# Substitutions in a minibinder against ATP synthase subunit delta

The target is ATP synthase subunit delta from Bdellovibrionota, possibly a single domain of it.

Target sequence: MKEKLVSKAYAKAIFELGEASKVNVADELTTLTEIINKNNNLENVLFLDLFTVEEKTSVLEAIISKLNFSPITVSFLKYLMAEKRFSVLPLIFKDLIVLDDHKKGFMRGTIEGAADSLDEATVAKIKTHLKKELGLEPDLTYVKNSAITAGVRITVEDYQLDASVDKQLQDFKETIINN

Starting binder: MTEEEIYQRLKRLYERLKRKGFSPDEIRARLSIRAGLVKYMTEDPEIQKMIDRVLEKFLEEIEAEQ

Backbone model:
């Protein structure tokens, strides 16, 4: 629970410092994350509580020595190691991506429903509504969820919305009446 | 939390980083990261502004020592 609050604070702090230094920390951490994810031994060494901070830092330094990371990204990673917070980095990275998306004008989200897929017209109406509500372009992925009994559940970051067929029917009724 | 309390926390961290031999650039980065963490752990915008003011002033002071 507290890890989510700390993760958001770290992400905002490093995003702000990156912006001030004209460095995209999210891009650099994407590169690091891809390297770690390709090697289960690296993931275990860096994230499991089986190695000393000294051992973990040595492995980290070996990885970043082959990369052209900004000094602020290097300092941040070493800071997390020294504070014994490196295991929070996956959460920090996720929050940092959200901040980077917002800077680019997007918000990522999901549509959940019981059906295998959702028709394009309904998706378009959902995106139009969300853009009005959130002010940014939604980038939505459909996920089947058999626990959803009727309609859909839309999640954009911490914002959740149940979209119903009733809303669409009401819009259709209004179109017929006014025509 | 007061500006003097924030300043003294930054000063203690600065002195510790200097004793550990960190470069001026690394010291500035770590001070900014720590201040940013404290800033975003609070939701009070007046405290956030206070932290920004104190950090900026502190970074200017240590730059002048060089």
């Amino acid at each position: 629970m507290k890890e989510k609050l700390v993760s958001k604070a770290y992400a905002k702090a490093i995003f702000e410092l990156g912006e001030a230094s004209k460095v995209n920390v999210a891009d650099e951490l994407t590169t690091l994350t891809e390297i770690i994810n390709k090697n289960n031994n690296l993931e275990n060494v860096l994230f499991l509580d089986l190695f000393t901070v000294e051992e973990k830092t040595s492995v980290l330094e070996a990885i970043i020595s082959k990369l052209n990371f900004s000094p602020i990204t290097v300092s941040f990673l070493k800071y997390l190691m020294a504070e014994k917070r490196f295991s929070v980095l996956p959460l920090i990275f996720k929050d940092l991506i959200v901040l980077d998306d917002h800077k680019k004008g997007f918000m990522r989200g999901t549509i959940e429903g019981a059906a295998d897929s959702l028709d394009e017209a309904t998706v378009a109406k959902i995106k139009t509504h969300l853009k009005k509500e959130l002010g940014l372009e939604p980038d939505l992925t459909y996920v089947k969820n058999s626990a959803i009994t009727a309609g859909v559940r839309i999640t954009v970051e911490d914002y959740q919305l149940d979209a119903s067929v009733d809303k669409q029917l009401q819009d259709f009724k209004e179109t017929i009446i006014n025509n | 939390m007061t500006e003097e309390e924030i300043y003294q926390r930054l000063k203690r961290l600065y002195e510790r980083l200097k004793r550990k031999g960190f470069s001026p650039d690394e010291i500035r980065a770590r001070l900014s990261i720590r201040a940013g963490l404290v800033k975003y752990m609070t939701e009070d915008p007046e405290i956030q502004k206070m932290i920004d003011r104190v950090l900026e002033k502190f970074l200017e002071e240590i730059e002048a020592e060089q």

All structures and outcomes here are computed predictions, with no measured affinities behind them.

## Round 1: A29I

A29, on the binder's second helix, only grazes target L17 and S75. A29I is superior by the score and becomes the best design so far. Isoleucine packs against target P71, I72 and S75, probably filling a largely nonpolar patch that alanine is too short to cover.

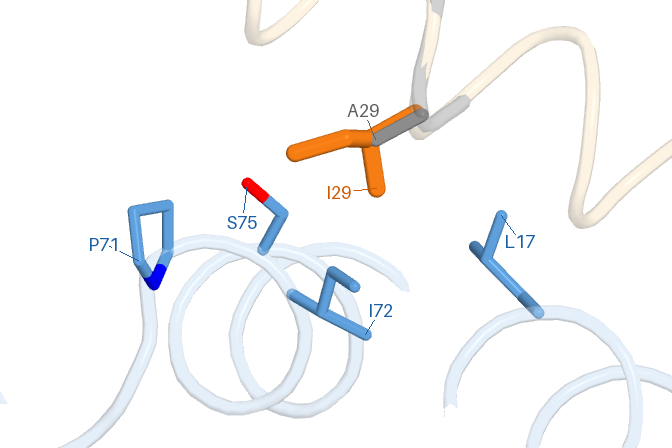
A29I near target L17, P71, I72 and S75, with the old side chain gray, the new one orange and target residues blue. In every panel, a dashed line is a polar contact in that particular model; the description keeps to bonds found in a majority of the models.

## Round 2: I29R

I29R replaces the isoleucine lying against target P71, I72 and S75. Predicted binding is far weaker, and I29 stays. No reliable pose emerges, but a long, charged side chain plausibly suits this patch poorly.

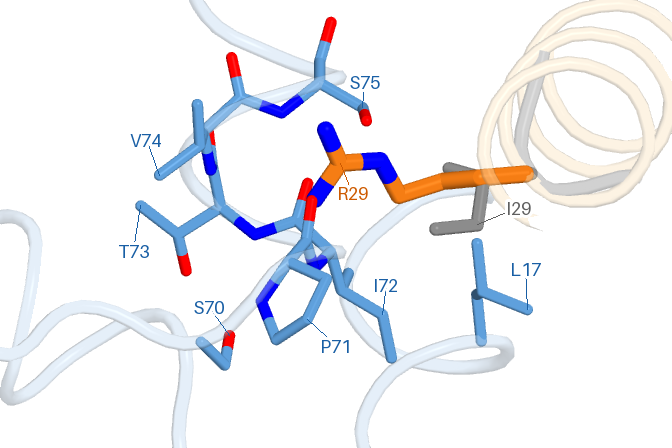
I29R overlaid on the earlier pose, near target P71, I72 and S75.

## Round 3: K39R

K39, also on helix 2, forms a salt bridge with target E16. K39R is predicted to be very damaging and is dropped. The complex cannot be modelled with confidence. Since arginine keeps the positive charge, the contacts leave this loss unexplained.

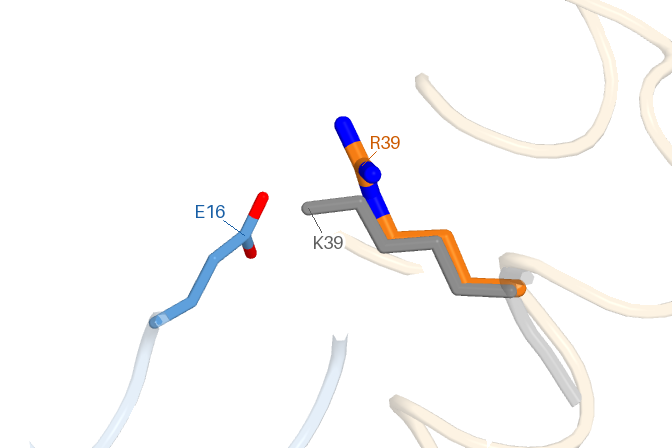
K39R with target E16.

## Round 4: Y40K

Y40, on helix 2, rests on target A9, K12, A13 and E16 and hydrogen-bonds to E16. Y40K comes out far behind in the prediction, so tyrosine remains. The binder's placement becomes uncertain, perhaps because this design depends on the ring's broad contact.

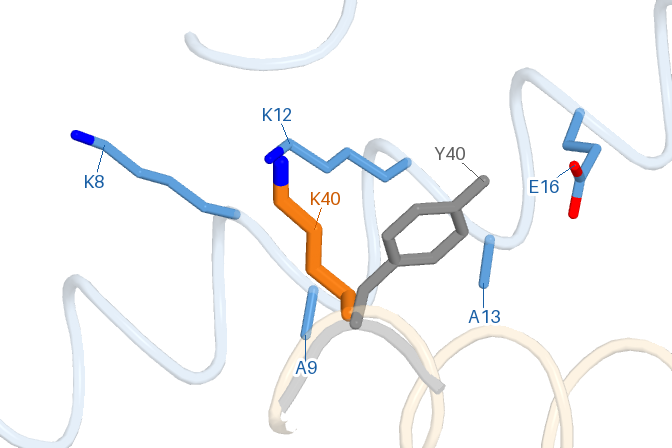
Y40K superposed on the earlier pose, beside target A9, K12, A13 and E16.

## Round 5: G36Q

G36, on helix 2, makes only slight contact with target A9 and A13. G36Q is predicted to be tolerated, with no clear gain, and is not adopted.

Glutamine packs against target A9, K12 and A13, and the pose shifts. Binder D25 reaches target I72, and binder R28 and I29 reach L17. Meanwhile I29 loses target P71, and binder I33 loses I14 and F76. These gains and losses may cancel.

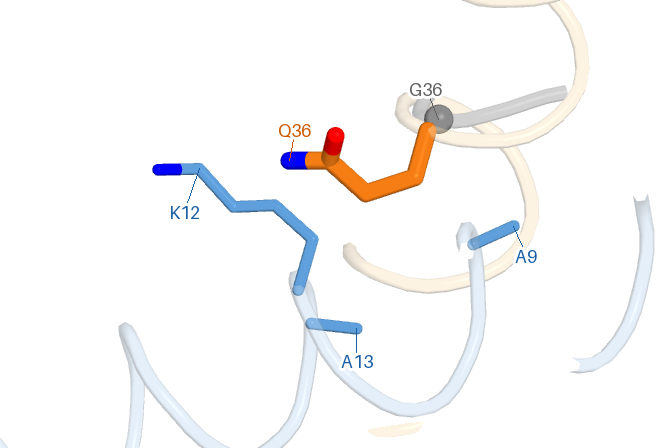
G36Q near target A9, K12 and A13, with the old binder laid onto the new pose.

## Round 6: I33R

I33 sits mid-helix 2 against target I14, F76 and Y79. I33R is far inferior by the score and is discarded. It yields no dependable pose, likely because burying a charge among hydrophobic and aromatic side chains is costly.

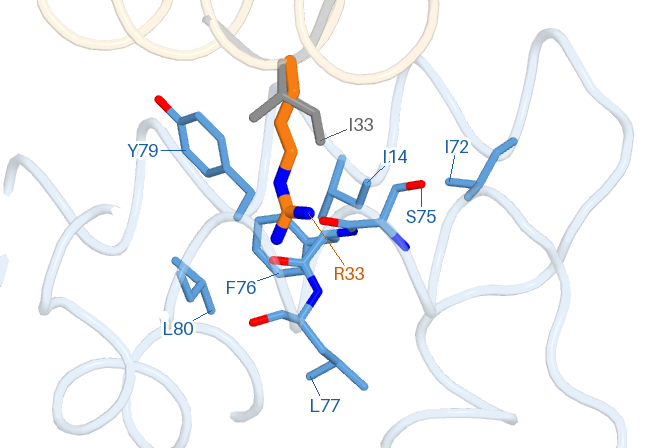
I33R placed on the earlier pose, near target I14, F76 and Y79.

## Round 7: Y40M

Y40M exchanges the tyrosine covering target A9, K12, A13 and E16 for a flexible, nonpolar side chain. It is predicted to be very harmful, and Y40 stays. The model finds no convincing arrangement. Methionine has neither the ring nor a polar tip for target E16, and either could matter.

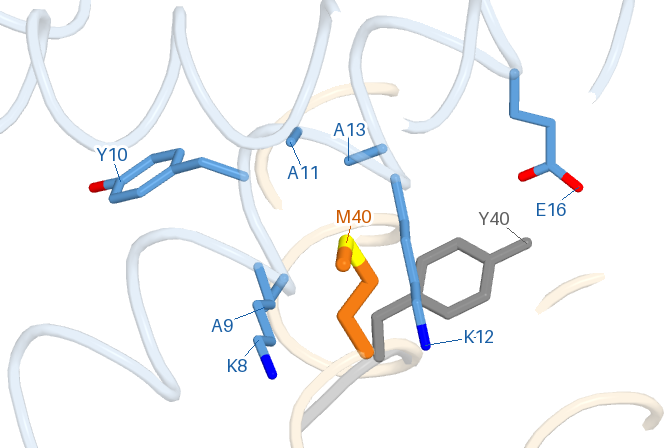
Y40M overlaid on the earlier pose, near target A9, K12, A13 and E16.

## Round 8: I29Q

I29Q puts a neutral amide where isoleucine meets target P71, I72 and S75. Predicted binding is much weaker, so it is set aside. The pose is again uncertain. Together with arginine, this suggests that the patch disfavors polar side chains, charged or not.

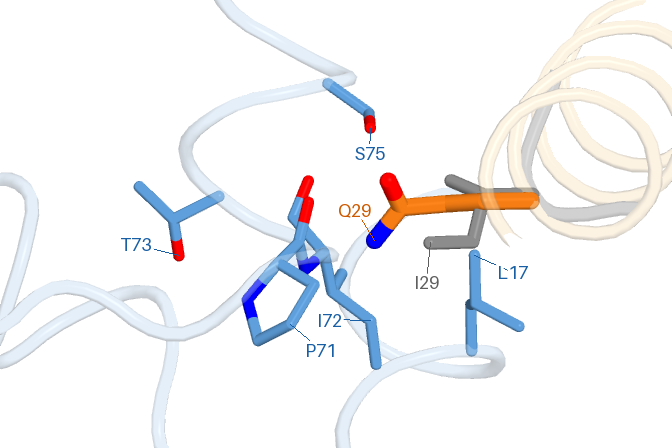
I29Q superposed on the earlier pose, beside target P71, I72 and S75.

## Round 9: I29Y+I33M

Binder I29 contacts target P71, I72 and S75, while I33 contacts I14, F76 and Y79. I29Y+I33M comes out far behind in the prediction, and neither substitution is kept.

In a shifted pose, Y29 packs against target L17 and S75 and hydrogen-bonds to the F76 backbone, leaving P71 and I72. M33 touches target A13, F76 and Y79, and binder S32 loses target L17. The bulky ring may displace the helix, but this round cannot separate the two substitutions.

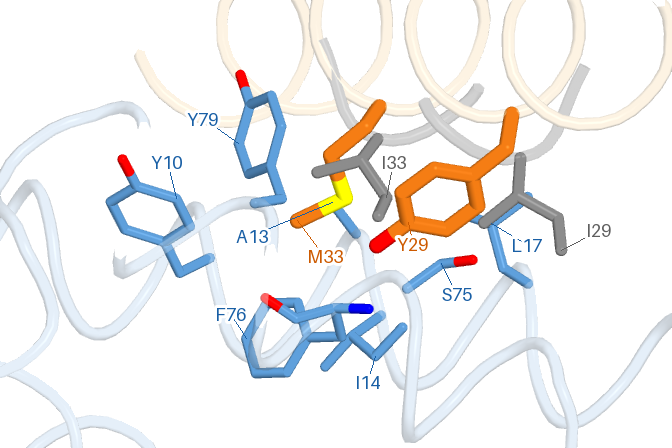
I29Y+I33M near target A13, I14, L17, S75, F76 and Y79.

## Round 10: G36P

G36P replaces the glycine that brushes target A9 and A13. It is predicted to be severely damaging and is dropped. Proline touches target A13, while binder I33 loses target I14. Since glutamine is tolerated here, the likely problem is proline's backbone, which lacks the amide hydrogen a helix needs.

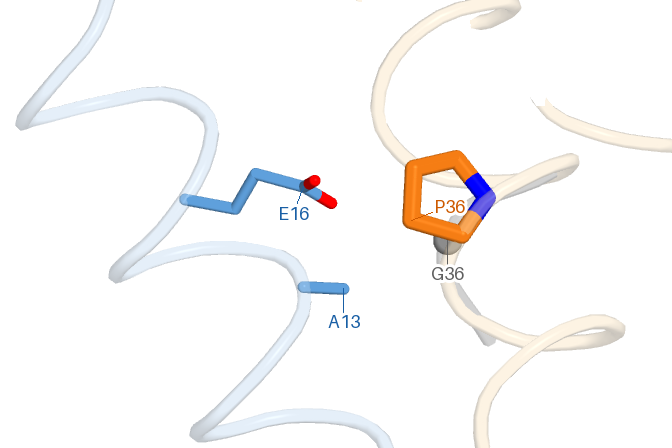
G36P beside target A13 and E16.

## Round 11: I33M

I33M, now alone, changes the residue lying against target I14, F76 and Y79. It is inferior by the score, so I33 remains. Methionine keeps target I14 and F76, adds A13 and L17, and loses Y79. Its flexible, unbranched chain may fit less snugly. The loss is smaller than in round 9, suggesting that I29Y contributed there.

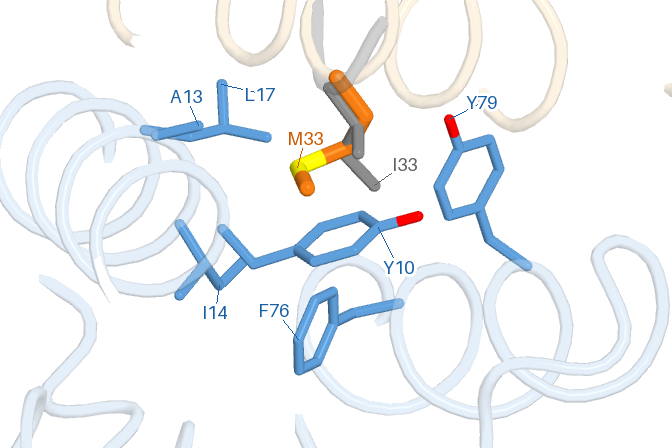
I33M among target A13, I14, L17, F76 and Y79.

## Round 12: L37M+E43D

L37, on helix 2, packs against target A9 and Y10, while E43, in a binder loop, has no lasting target contact. L37M+E43D is predicted to be advantageous, and both substitutions enter the best design so far.

M37 touches the same two target residues, and D43 still has no steady partner. Methionine might settle better against the surface, but the contacts do not explain the gain, and neither substitution can be credited individually.

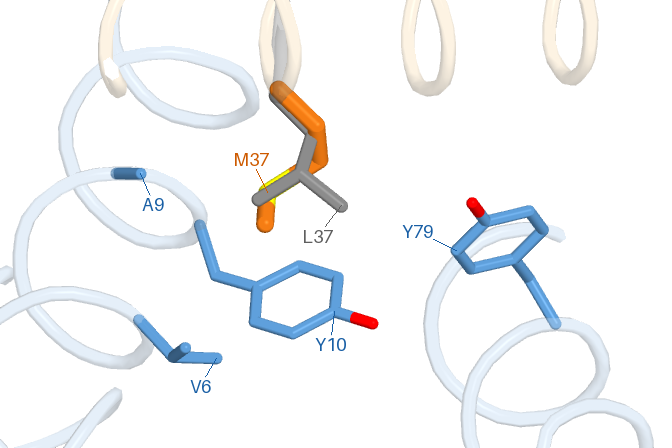
L37M near target V6, A9, Y10 and Y79.

## Round 13: K39L

K39L removes the positive charge paired with target E16. Predicted binding is far weaker, and lysine stays. No trustworthy pose results. Losing the salt bridge could contribute, although arginine's similar outcome suggests that charge is not the whole story.

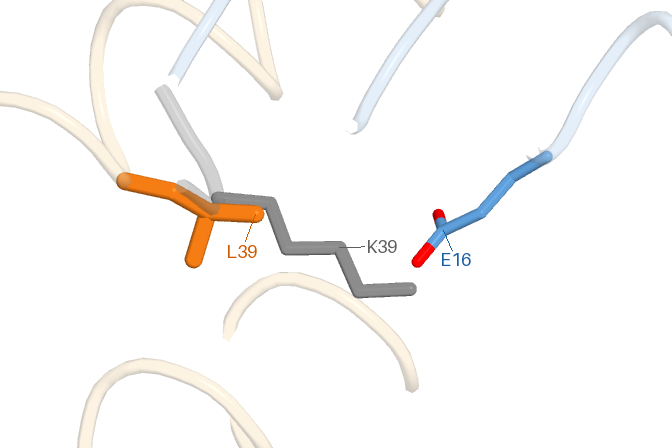
K39L with target E16.

## Round 14: R30M

R30, on helix 2, only skims target S75, K78, Y79 and A82. R30M comes out ahead in the prediction and is carried forward.

Methionine packs against target S75, K78 and Y79. Binder L13 now reaches target Y79, binder F22 reaches K78, and binder R16 forms a salt bridge with E83. Binder I33 loses target Y79, but binder D52 no longer sits close to the like-charged target E16. Removing a positive charge beside target K78 probably lets this side of the binder nestle closer.

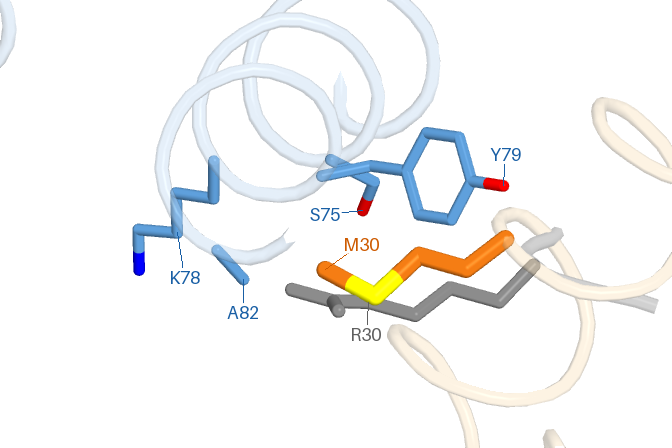
R30M near target S75, K78, Y79 and A82.

## Round 15: R34Q

R34, on helix 2, leans on target Y79. R34Q is predicted to be harmless but no real improvement, so R34 stays. Glutamine preserves that packing and hydrogen-bonds to target Y10 and Y79, while binder L17 also reaches Y79. The new bonds may merely replace bonds to water.

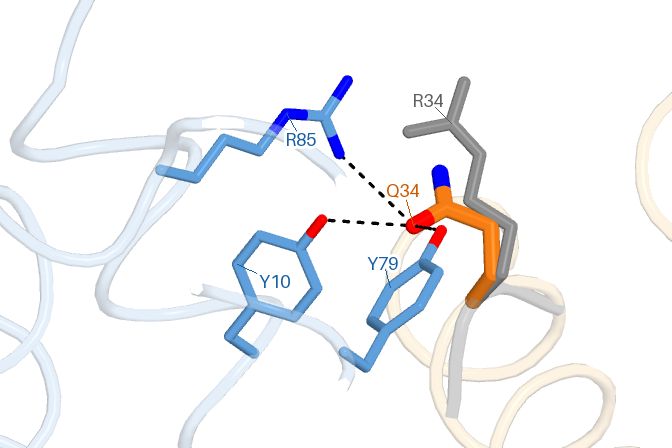
R34Q beside target Y10, Y79 and R85.

## Round 16: I33L

In the best design so far, I33 contacts target Y10, I14 and F76. I33L is about level by the score and is not adopted. Leucine keeps those partners and adds target A13, L17 and Y79. A branched hydrophobic residue of this size seems sufficient, with the extra contacts adding little.

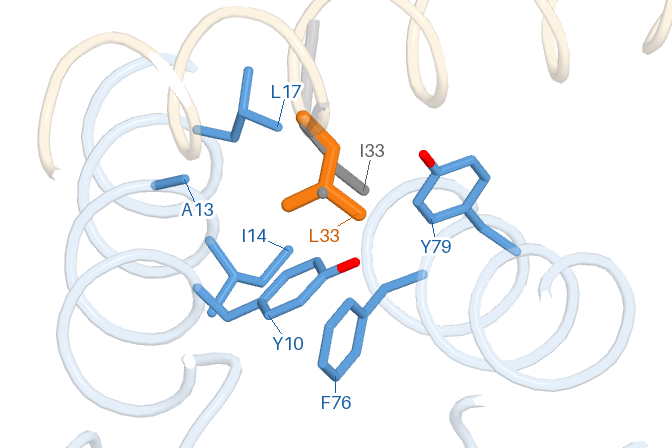
I33L among target Y10, A13, I14, L17, F76 and Y79.

## Round 17: Y40K

Y40K returns in a binder that now includes R30M+L37M+E43D, where Y40 still covers target A9, K12, A13 and E16 and hydrogen-bonds to E16. Predicted binding is essentially unchanged, and tyrosine is retained.

K40 packs against target A9 and K12 and forms a salt bridge with E16, while binder K39 loses its own. The contrast with round 4 suggests that the intervening substitutions make the interface less dependent on the ring.

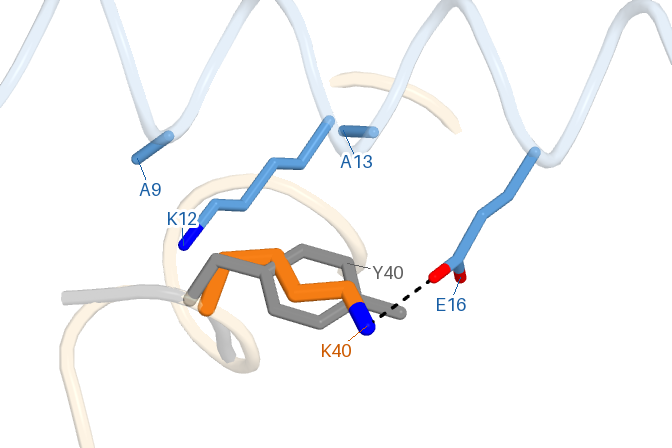
Y40K near target A9, K12, A13 and E16.

## The final design

The overall best is the round 14 design, A29I+R30M+L37M+E43D. It is far superior to the start by the score, and its interface is predicted with confidence.

Final binder: MTEEEIYQRLKRLYERLKRKGFSPDEIRIMLSIRAGMVKYMTDDPEIQKMIDRVLEKFLEEIEAEQ

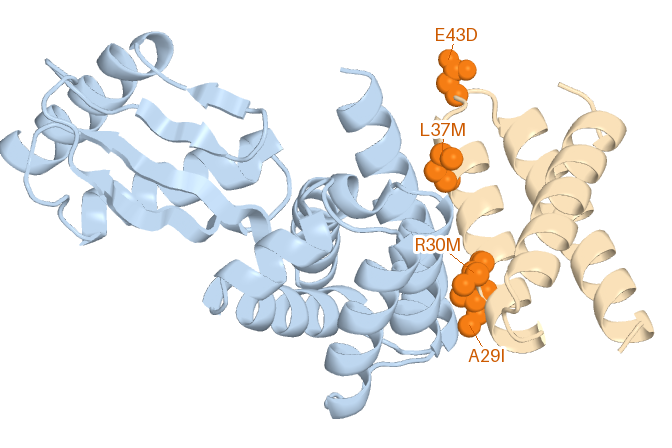
The final complex, with the target pale blue, the binder pale orange and side chains that differ from the start as orange spheres.

## What this target wants

The predictions favor a largely hydrophobic face on binder helix 2. They prefer isoleucine at 29 against target P71, I72 and S75, methionine at 30 against S75, K78 and Y79, and isoleucine or leucine at 33 against Y10, I14 and F76. Binder M37, introduced only alongside D43, covers target A9 and Y10. Binder M41, never varied, extends the face to target L5 and V6.

Around target E16, the predictions favor lysine at binder 39 and tyrosine at 40, with K40 tolerated only in the later design. Binder 34 accepts arginine or glutamine against target Y79. At the other edge, binder R16 and E26 form modelled salt bridges with target E83 and K78, respectively, though neither is tested by substitution.

The predictions argue against arginine, glutamine and probably tyrosine at binder 29, arginine or methionine at 33, proline at 36, arginine or leucine at 39, and methionine at 40. Extra contacts alone do not reliably improve the prediction, and a substitution's effect can depend on the rest of the binder.